# Substitutions in a nanobody against a Nocardia CENP-V/GFA domain-containing protein

The target was a CENP-V/GFA domain-containing protein from Nocardia: MDGGCLCGNIRFSATGDPDFPHLCSCEHCQRLSGAPVMAWVSFPEKGFAWTGPGGEPAWFETFPQICRGFCPKCGSSIASKGDEPGLVGVTITALDNHSGLIPVKQSFAHNAVPWLAPLR

The starting binder was a nanobody (VHH) of 123 residues: QVQLVETGGGLVQPGGSLRLSCTASGFEVEDYMMNWVRQAPGKGLEWLSGIAGYFDGTYYVDSVKGRFTISRDNAKNTLYLQMNSLQPDDTAVYFCARSRRGHSDDIDRFDYWGQGTQVTVSS

The predicted pose of the binder on its target:
Amino acid sequence: MDGGCLCGNIRFSATGDPDFPHLCSCEHCQRLSGAPVMAWVSFPEKGFAWTGPGGEPAWFETFPQICRGFCPKCGSSIASKGDEPGLVGVTITALDNHSGLIPVKQSFAHNAVPWLAPLR
Amino acid sequence: QVQLVETGGGLVQPGGSLRLSCTASGFEVEDYMMNWVRQAPGKGLEWLSGIAGYFDGTYYVDSVKGRFTISRDNAKNTLYLQMNSLQPDDTAVYFCARSRRGHSDDIDRFDYWGQGTQVTVSS
Repeated sequence: MDGGCLCGNIRFSATGDPDFPHLCSCEHCQRLSGAPVMAWVSFPEKGFAWTGPGGEPAWFETFPQICRGFCPKCGSSIASKGDEPGLVGVTITALDNHSGLIPVKQSFAHNAVPWLAPLR
Repeated sequence: QVQLVETGGGLVQPGGSLRLSCTASGFEVEDYMMNWVRQAPGKGLEWLSGIAGYFDGTYYVDSVKGRFTISRDNAKNTLYLQMNSLQPDDTAVYFCARSRRGHSDDIDRFDYWGQGTQVTVSS
């Protein structure tokens, strides 16, 4: 599966199977995206590669050894690494084809904004 | 060797207060999201509150917001839960737990748990 940022500077390819499509409304996800929720899916690091002209995204450490990746040109939130050994997270909507990646859970649903109902 | 030890439980009257403590060894509490979970008699586990180090503050389930306060003392490697305005339905065994990796409120992703401390709210 292939994906990337809005401007095409950051691109990736993942050959492994997607794991745990989910929503998250934690404080980090809300502040880093400017949206009430982010959508995530994980892939094995084995078979994952950065393929765009910009190489890897810019990384920001949000928790000890946990980083969020974004495009330094257009600001797109793309990735998370360090959360699970051997996995890399990408935002579901960064994938070119995400039609089969239906979120099954919302992490931090109790931290969701009151004006948007969380996934049950 | 990771270990979590809760203390501070006991019997309290409705409207009363307790402070629970959780002393950690084998890791630094500031490096993980730390959590409080309870199990009322005959019920499943209920996640209550969590605290994470870096830019994060604190998280609470709606039923305890405004009554419970999570905090930590990194120098003592200790997690706290201040419980105010306690009611009979707060009666439970209270556990502290460490999120396995990173920033998660999912009980299935907690890798180390304390033994629990009993809180009983009764007249």

The target site comprised a strand segment from Phe60 to Phe63 with nearby Ile66, the helical residues Glu27, His28, Arg31 and Ala109 to Asn111, and loop residues including Cys26, Pro64, Asp83, Glu84, Lys105 and Phe108. Numbering was sequential along each chain and followed no antibody scheme.

Each trial was compared with the parent sequence, meaning the best design up to that point. All structures and changes in binding came from computation, and none was measured.

## Trial 1

The binder received D56G, R101F and S104D. Asp56 in CDR2 had no stable target contact, while in CDR3 Arg101 lay against target Asp83 and Ser104 grazed target Phe108. In the model, the combination appeared to impair binding, and it was dropped. The variant could not be placed reliably on the target, so no contacts explained the loss.

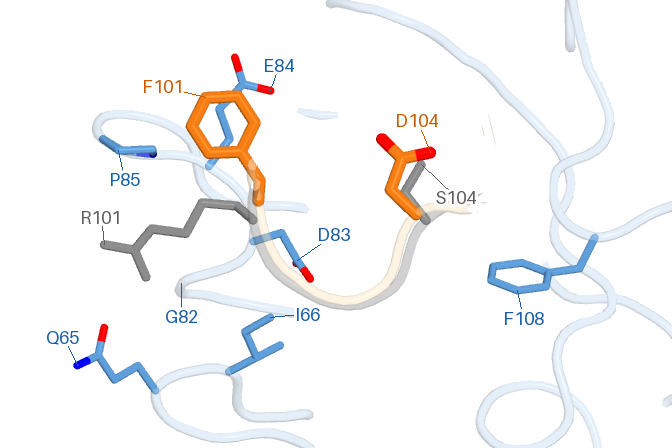
R101F and S104D near target Gln65, Ile66, Gly82 to Pro85 and Phe108, with old side chains gray, new ones orange and target residues blue. These views use one predicted model apiece and draw its polar contacts as dashes; the description keeps to bonds found in a majority of the models.

## Trial 2

Y54R, Y59W and G102A were combined. In CDR2, Tyr54 had covered target Glu61 to Pro64 and hydrogen-bonded to Glu61, and Tyr59 had contacted target Cys26, Glu27, Phe108, His110 and Asn111. Gly102 in CDR3 had brushed target Phe63 and Ile66. Versus the parent sequence, the variant was predicted to be the weaker binder. Its placement was uncertain. Replacing two well-engaged tyrosines was a plausible cause, although neither change was isolated.

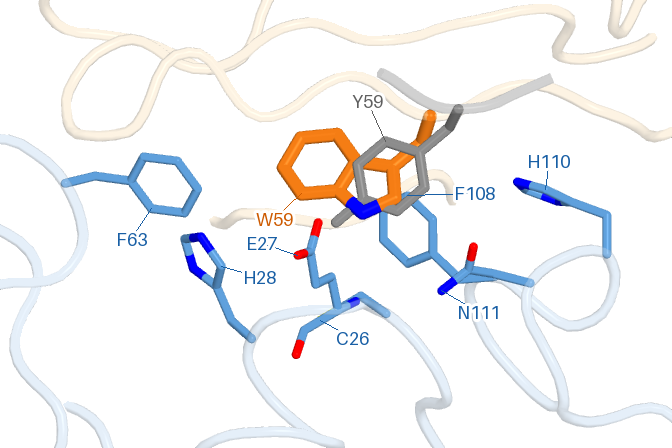
Y59W with target Cys26, Glu27, His28, Phe63, Phe108, His110 and Asn111.

## Trial 3

Y59L was made alone. Binder Tyr59 had spanned the target segments around Cys26 and Phe108 and formed a hydrogen bond to the backbone of target Glu27. The computed verdict on this variant was strongly detrimental. No dependable binding mode emerged. Leucine is shorter than tyrosine and lacks both ring and hydroxyl, so it probably could not reproduce the packing or the hydrogen bond.

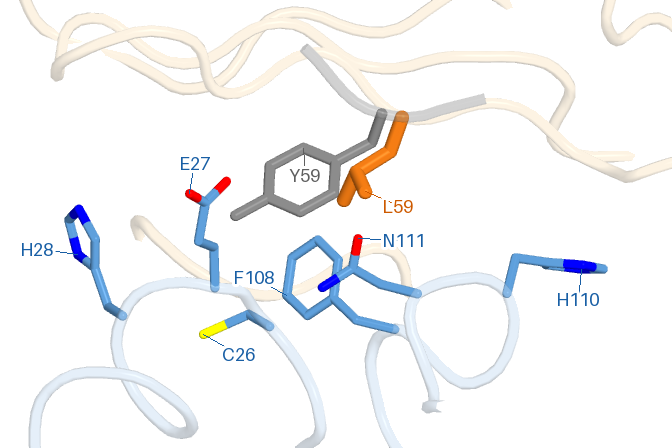
Y59L with target Cys26, Glu27, His28, Phe108, His110 and Asn111.

## Trial 4

F55H, Y59L and G102R were introduced together. Phe55 in CDR2 had rested on target Phe60 and Thr62, while binder Tyr59 and Gly102 had the contacts described above. Predicted binding was worse than that of the parent sequence, which was retained.

The binder shifted, with its His55 meeting target Phe63 and its Leu59 reaching only target Phe108. Binder Arg102 contacted target Ile66 and hydrogen-bonded to Gln65 and the backbones of Gly82 and Asp83. Elsewhere, binder Arg101 gained a salt bridge to target Asp83, but binder Tyr54 lost its packing against target Glu61 and Thr62. The CDR3 gains apparently did not offset the CDR2 losses.

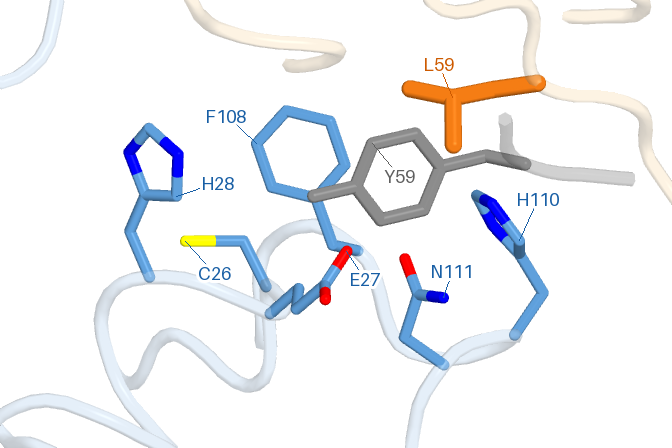
Y59L in the triple variant, with target Cys26, Glu27, His28, Phe108, His110 and Asn111.

## Trial 5

The substitutions were A52W, H103M and R109L. Ala52 in CDR2 had touched target Phe63. In CDR3, His103 had contacted target Cys26, His28 and Phe108, and Arg109 had formed a salt bridge with target Glu84. As modeled, the set appeared to impair binding severely. No reliable complex was obtained. Tryptophan may have been too bulky for the space around alanine, but its effect could not be separated from the others.

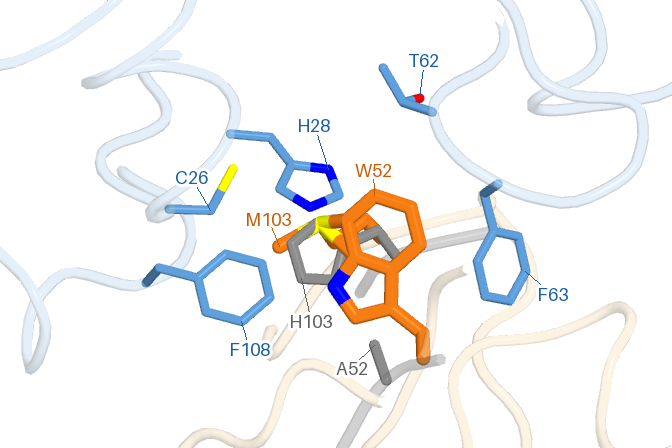
H103M and A52W with target Cys26, His28, Thr62, Phe63 and Phe108.

## Trial 6

R101Q, G102M and R109K all fell in CDR3, where Arg101 had met target Asp83, Gly102 had skimmed target Phe63 and Ile66, and Arg109 had paired with target Glu84. Against the parent sequence, this variant was expected to be a much weaker binder. Its contacts could not be assigned. Glycine permits backbone conformations that other residues disfavor, so a distorted loop was one possible cause.

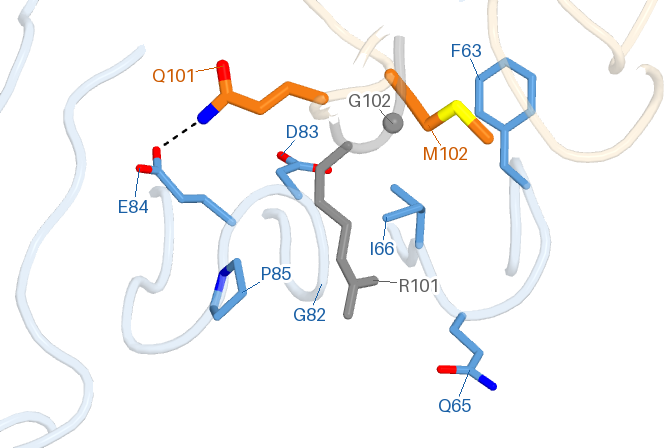
R101Q and G102M with target Phe63, Gln65, Ile66 and Gly82 to Pro85.

## Trial 7

E30D shortened a CDR1 side chain that had made only glancing contact with target Pro64. The prediction rated the substitution detrimental. Binder Asp30 had no persistent target contact. Target His110 lost its packing with binder Tyr59 and its hydrogen bond with binder Asp105, although binder Val61 and His103 gained contacts with target His110 and Phe63, respectively. The local contacts did not explain these distant changes.

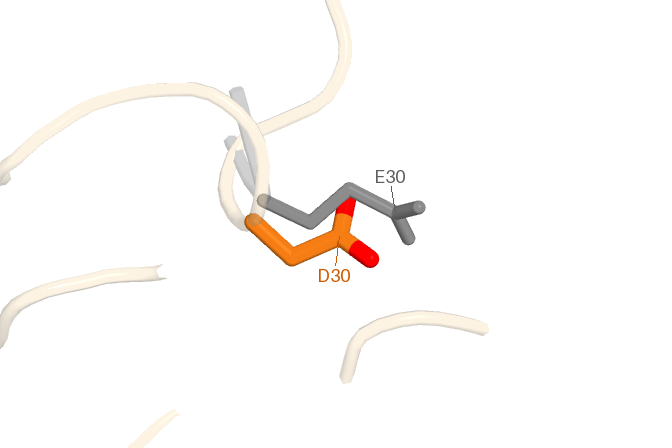
E30D, with no target residue close enough to be drawn.

## Trial 8

G57F, R101Y and H103P were applied to the starting design, still the parent sequence. Gly57 in CDR2 had lacked a stable target contact, binder Arg101 had touched target Asp83, and binder His103 had met target Cys26, His28 and Phe108. Computed binding was better than that of the parent sequence, and all three substitutions were carried forward.

Binder Phe57 lay against target Glu27, His28 and Arg31, binder Tyr101 against target Asp83, Glu84 and Pro85, and binder Pro103 against target Phe63 and Phe108. Binder Val61 replaced Tyr59 in packing against target His110, binder Phe55 left target Thr62, and binder Arg100 lost its salt bridge to target Glu84. The aromatic rings probably buried more surface, and proline may have stiffened CDR3, but no single substitution could be credited.

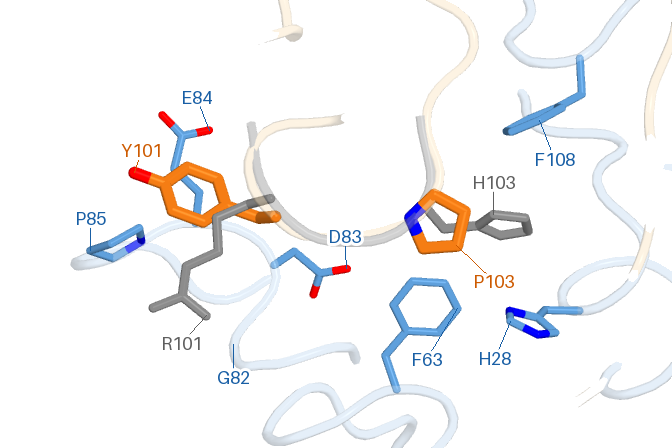
R101Y and H103P with target His28, Phe63, Gly82 to Pro85 and Phe108.

## Trial 9

Y59L was made in the new parent sequence, where Tyr59 contacted target Cys26, Glu27, Phe108 and Asn111 and hydrogen-bonded to the Glu27 backbone. In the model, it appeared to impair binding greatly. The binder had no well-defined position, as in trial 3, suggesting that the added contacts could not compensate for this tyrosine.

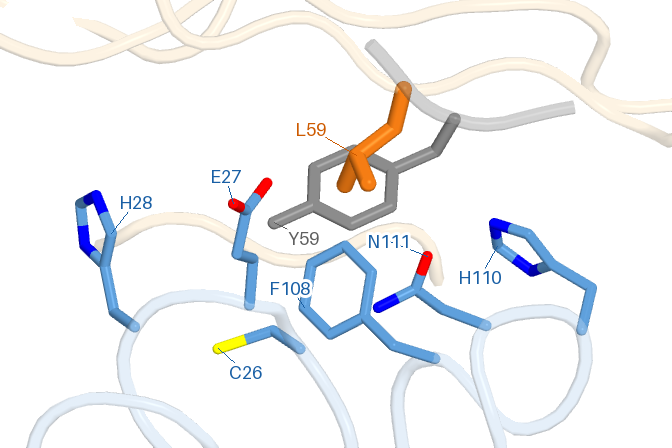
Y59L beside target Cys26, Glu27, His28, Phe108, His110 and Asn111.

## Trial 10

Y59N, Y101F and P103G were combined. Binder Tyr59 had bridged target Glu27 and Phe108, binder Tyr101 had covered target Asp83 to Pro85, and binder Pro103 had touched target Phe63 and Phe108. Relative to the parent sequence, the variant was predicted to be far weaker. No trustworthy arrangement resulted. A smaller side chain at position 59 and a more flexible CDR3 could both have contributed.

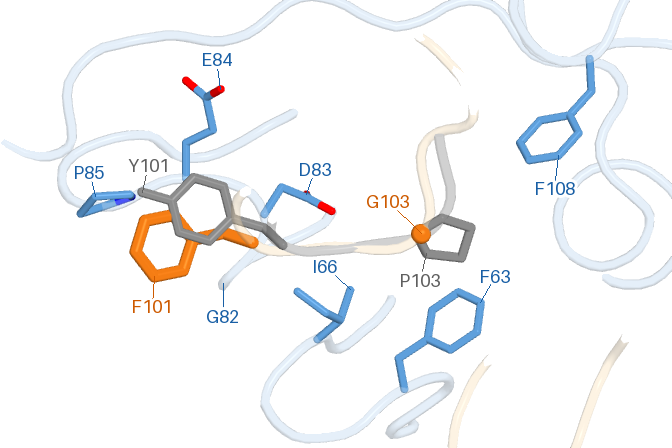
Y101F and P103G with target Phe63, Ile66, Gly82 to Pro85 and Phe108.

## Trial 11

This trial introduced Y32I, G53I and Y59F. Tyr32 in CDR1 and Gly53 in CDR2 had each grazed target Phe63, while binder Tyr59 had held the backbone of target Glu27. The computed verdict was strongly detrimental, and the complex was poorly defined. Phenylalanine keeps the ring but lacks the hydroxyl, so a lost hydrogen bond was a possible cause, as was crowding by isoleucine at position 53.

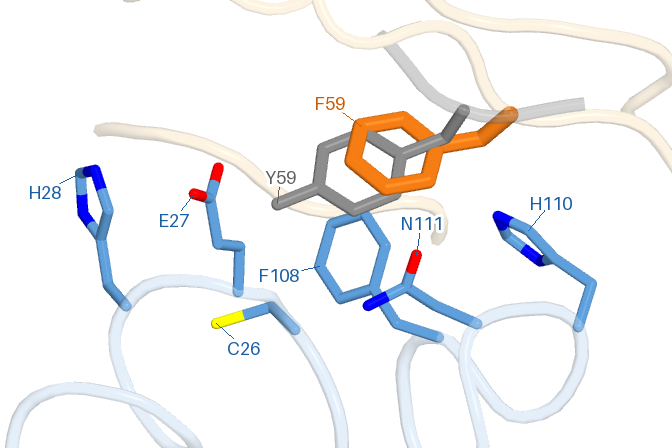
Y59F with target Cys26, Glu27, His28, Phe108, His110 and Asn111.

## Trial 12

Y59N was joined by Y101W and G102V. Binder Tyr59 and Tyr101 had engaged the target patches around Glu27 and Glu84, respectively, and binder Gly102 had lightly touched target Phe63, Ile66 and Asp83. Modeled binding was far worse than that of the parent sequence. New contacts could not be established. Losing Tyr59 may have been sufficient, given trial 9, so the result said little about the two CDR3 substitutions.

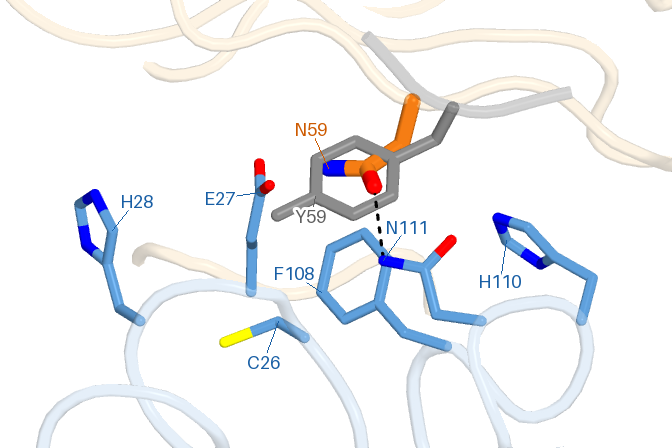
Y59N with target Cys26, Glu27, His28, Phe108, His110 and Asn111.

## Trial 13

R109G removed a CDR3 side chain that had contacted target Phe20 and formed a salt bridge with target Glu84. As modeled, it appeared to leave binding essentially unaffected, and the parent sequence was kept.

Binder Gly109 made no lasting target contact. Target His110 gained packing from binder Tyr59 and a hydrogen bond from binder Asp105 while losing binder Val61, and binder Pro103 left target Phe108. The salt bridge may have contributed little, as is common for exposed ion pairs, or the rearrangement may have offset its loss.

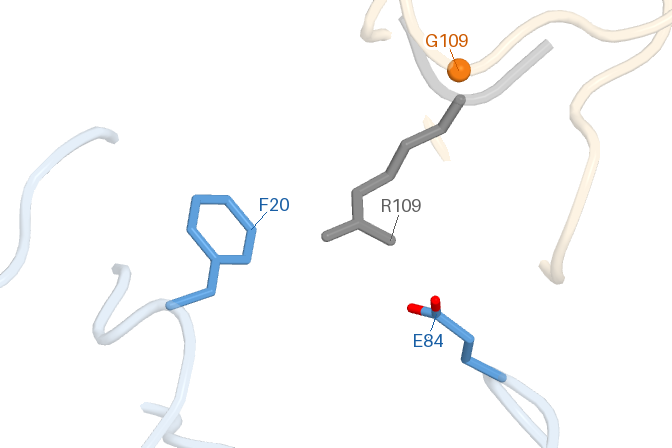
R109G with target Phe20 and Glu84.

## Trial 14

G53R, Y101T and G102A were made together. Binder Gly53 and Gly102 had both brushed target Phe63, the latter also Ile66 and Asp83, and binder Tyr101 had lain along target Asp83 to Pro85. Versus the parent sequence, the variant was expected to be a much weaker binder. It could not be positioned with confidence. Replacing the glycines may have strained the loops, and threonine probably covered less surface than tyrosine.

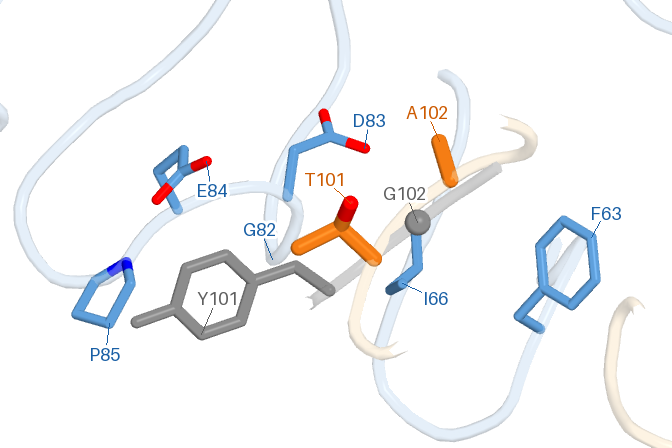
Y101T and G102A with target Phe63, Ile66 and Gly82 to Pro85.

## Trial 15

Y32L changed a CDR1 residue in marginal contact with target Phe63. The prediction rated the substitution inconsequential, and it was not carried forward. Binder Leu32 touched target Phe63 just as lightly, which suggested that this peripheral position did not need an aromatic ring.

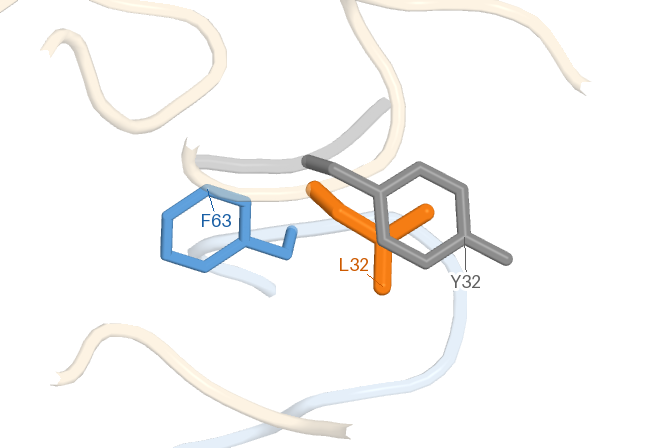
Y32L with target Phe63.

## Trial 16

A52E placed an acidic side chain in CDR2 where alanine had contacted target Phe63. Predicted binding was better than that of the parent sequence, and the variant took its place.

Binder Glu52 lay against target His28 and hydrogen-bonded to it, and binder Phe55 also gained contact with that histidine. A carboxylate can accept a hydrogen bond from an imidazole ring, and glutamate probably supplied the reach and polarity that alanine lacked.

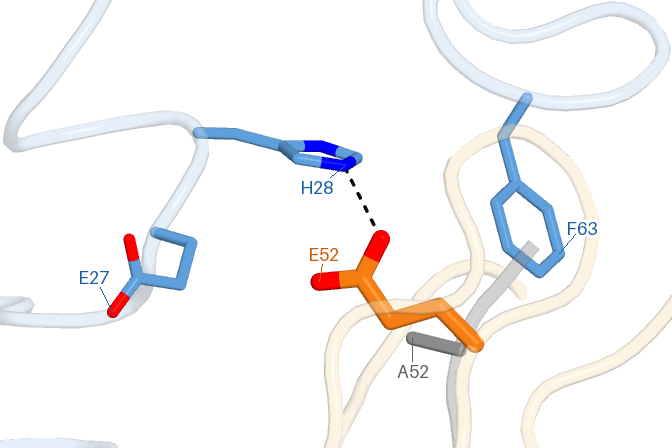
A52E with target Glu27, His28 and Phe63.

## Trial 17

F57Q, G102N and D105P were combined. Binder Phe57 had covered target Glu27, His28 and Arg31, and binder Gly102 had skimmed target Phe63, Ile66 and Asp83. Asp105 in CDR3 had rested on target Phe108, hydrogen-bonding to its backbone and to target His110. The computed verdict was strongly detrimental, and the variant was discarded. No reliable binding mode was found. Proline cannot form aspartate's hydrogen bonds and glutamine lacks an aromatic face, but the individual effects remained unresolved.

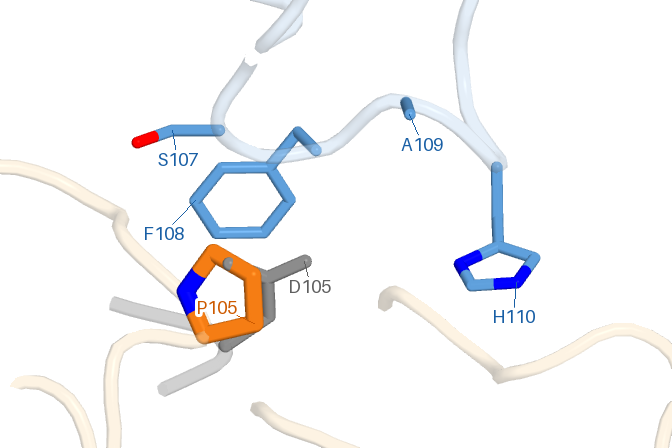
D105P with target Ser107, Phe108, Ala109 and His110.

## Final design and target preferences

The best design, from trial 16, carried A52E, G57F, R101Y and H103P. It was predicted to bind far better than the starting design, and its interface was modeled with confidence.

Final sequence: QVQLVETGGGLVQPGGSLRLSCTASGFEVEDYMMNWVRQAPGKGLEWLSGIEGYFDFTYYVDSVKGRFTISRDNAKNTLYLQMNSLQPDDTAVYFCARSRYGPSDDIDRFDYWGQGTQVTVSS

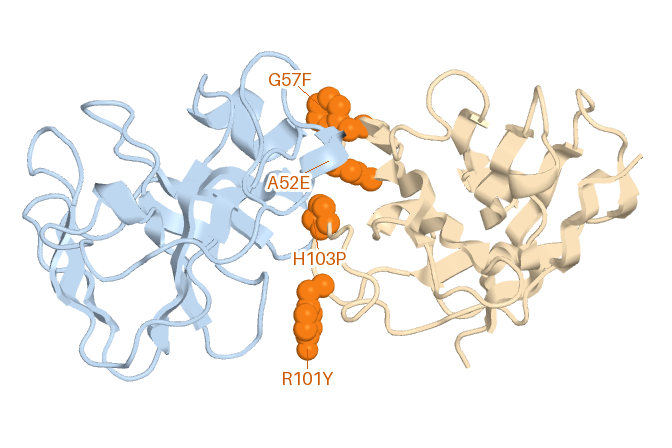
The final complex, with the target pale blue, the binder pale orange and the side chains that differ from the start as orange spheres.

The predictions favored an aromatic CDR2 supported by hydrogen bonds. The evidence was clearest for binder Tyr59, which linked the target's Glu27 and Phe108 regions, and for binder Glu52, which paired with target His28. Binder Tyr54 and Phe55 covered target Phe60 to Pro64, although neither was varied alone. Binder Phe57, Tyr101 and Pro103 were favored as a group, placing aromatic rings against the target's Glu27 to Arg31 helix and Asp83 to Pro85 loop, and a compact ring against its Phe63.

On the remaining target surface, Phe108 met binder Met33 and Asp105, His110 met binder Asp105 and the framework residues Trp47 and Lys65, and Lys105 paired with acidic binder Asp106. Binder Arg109 and Tyr32 appeared replaceable, at least by glycine and leucine, respectively.

The predictions argued against shortening binder Glu30. They also disfavored every variant that replaced binder Gly53, Gly102 or Asp105, although those substitutions always accompanied others. Above all, they favored keeping tyrosine at binder position 59, since every variant without it was predicted to bind more weakly.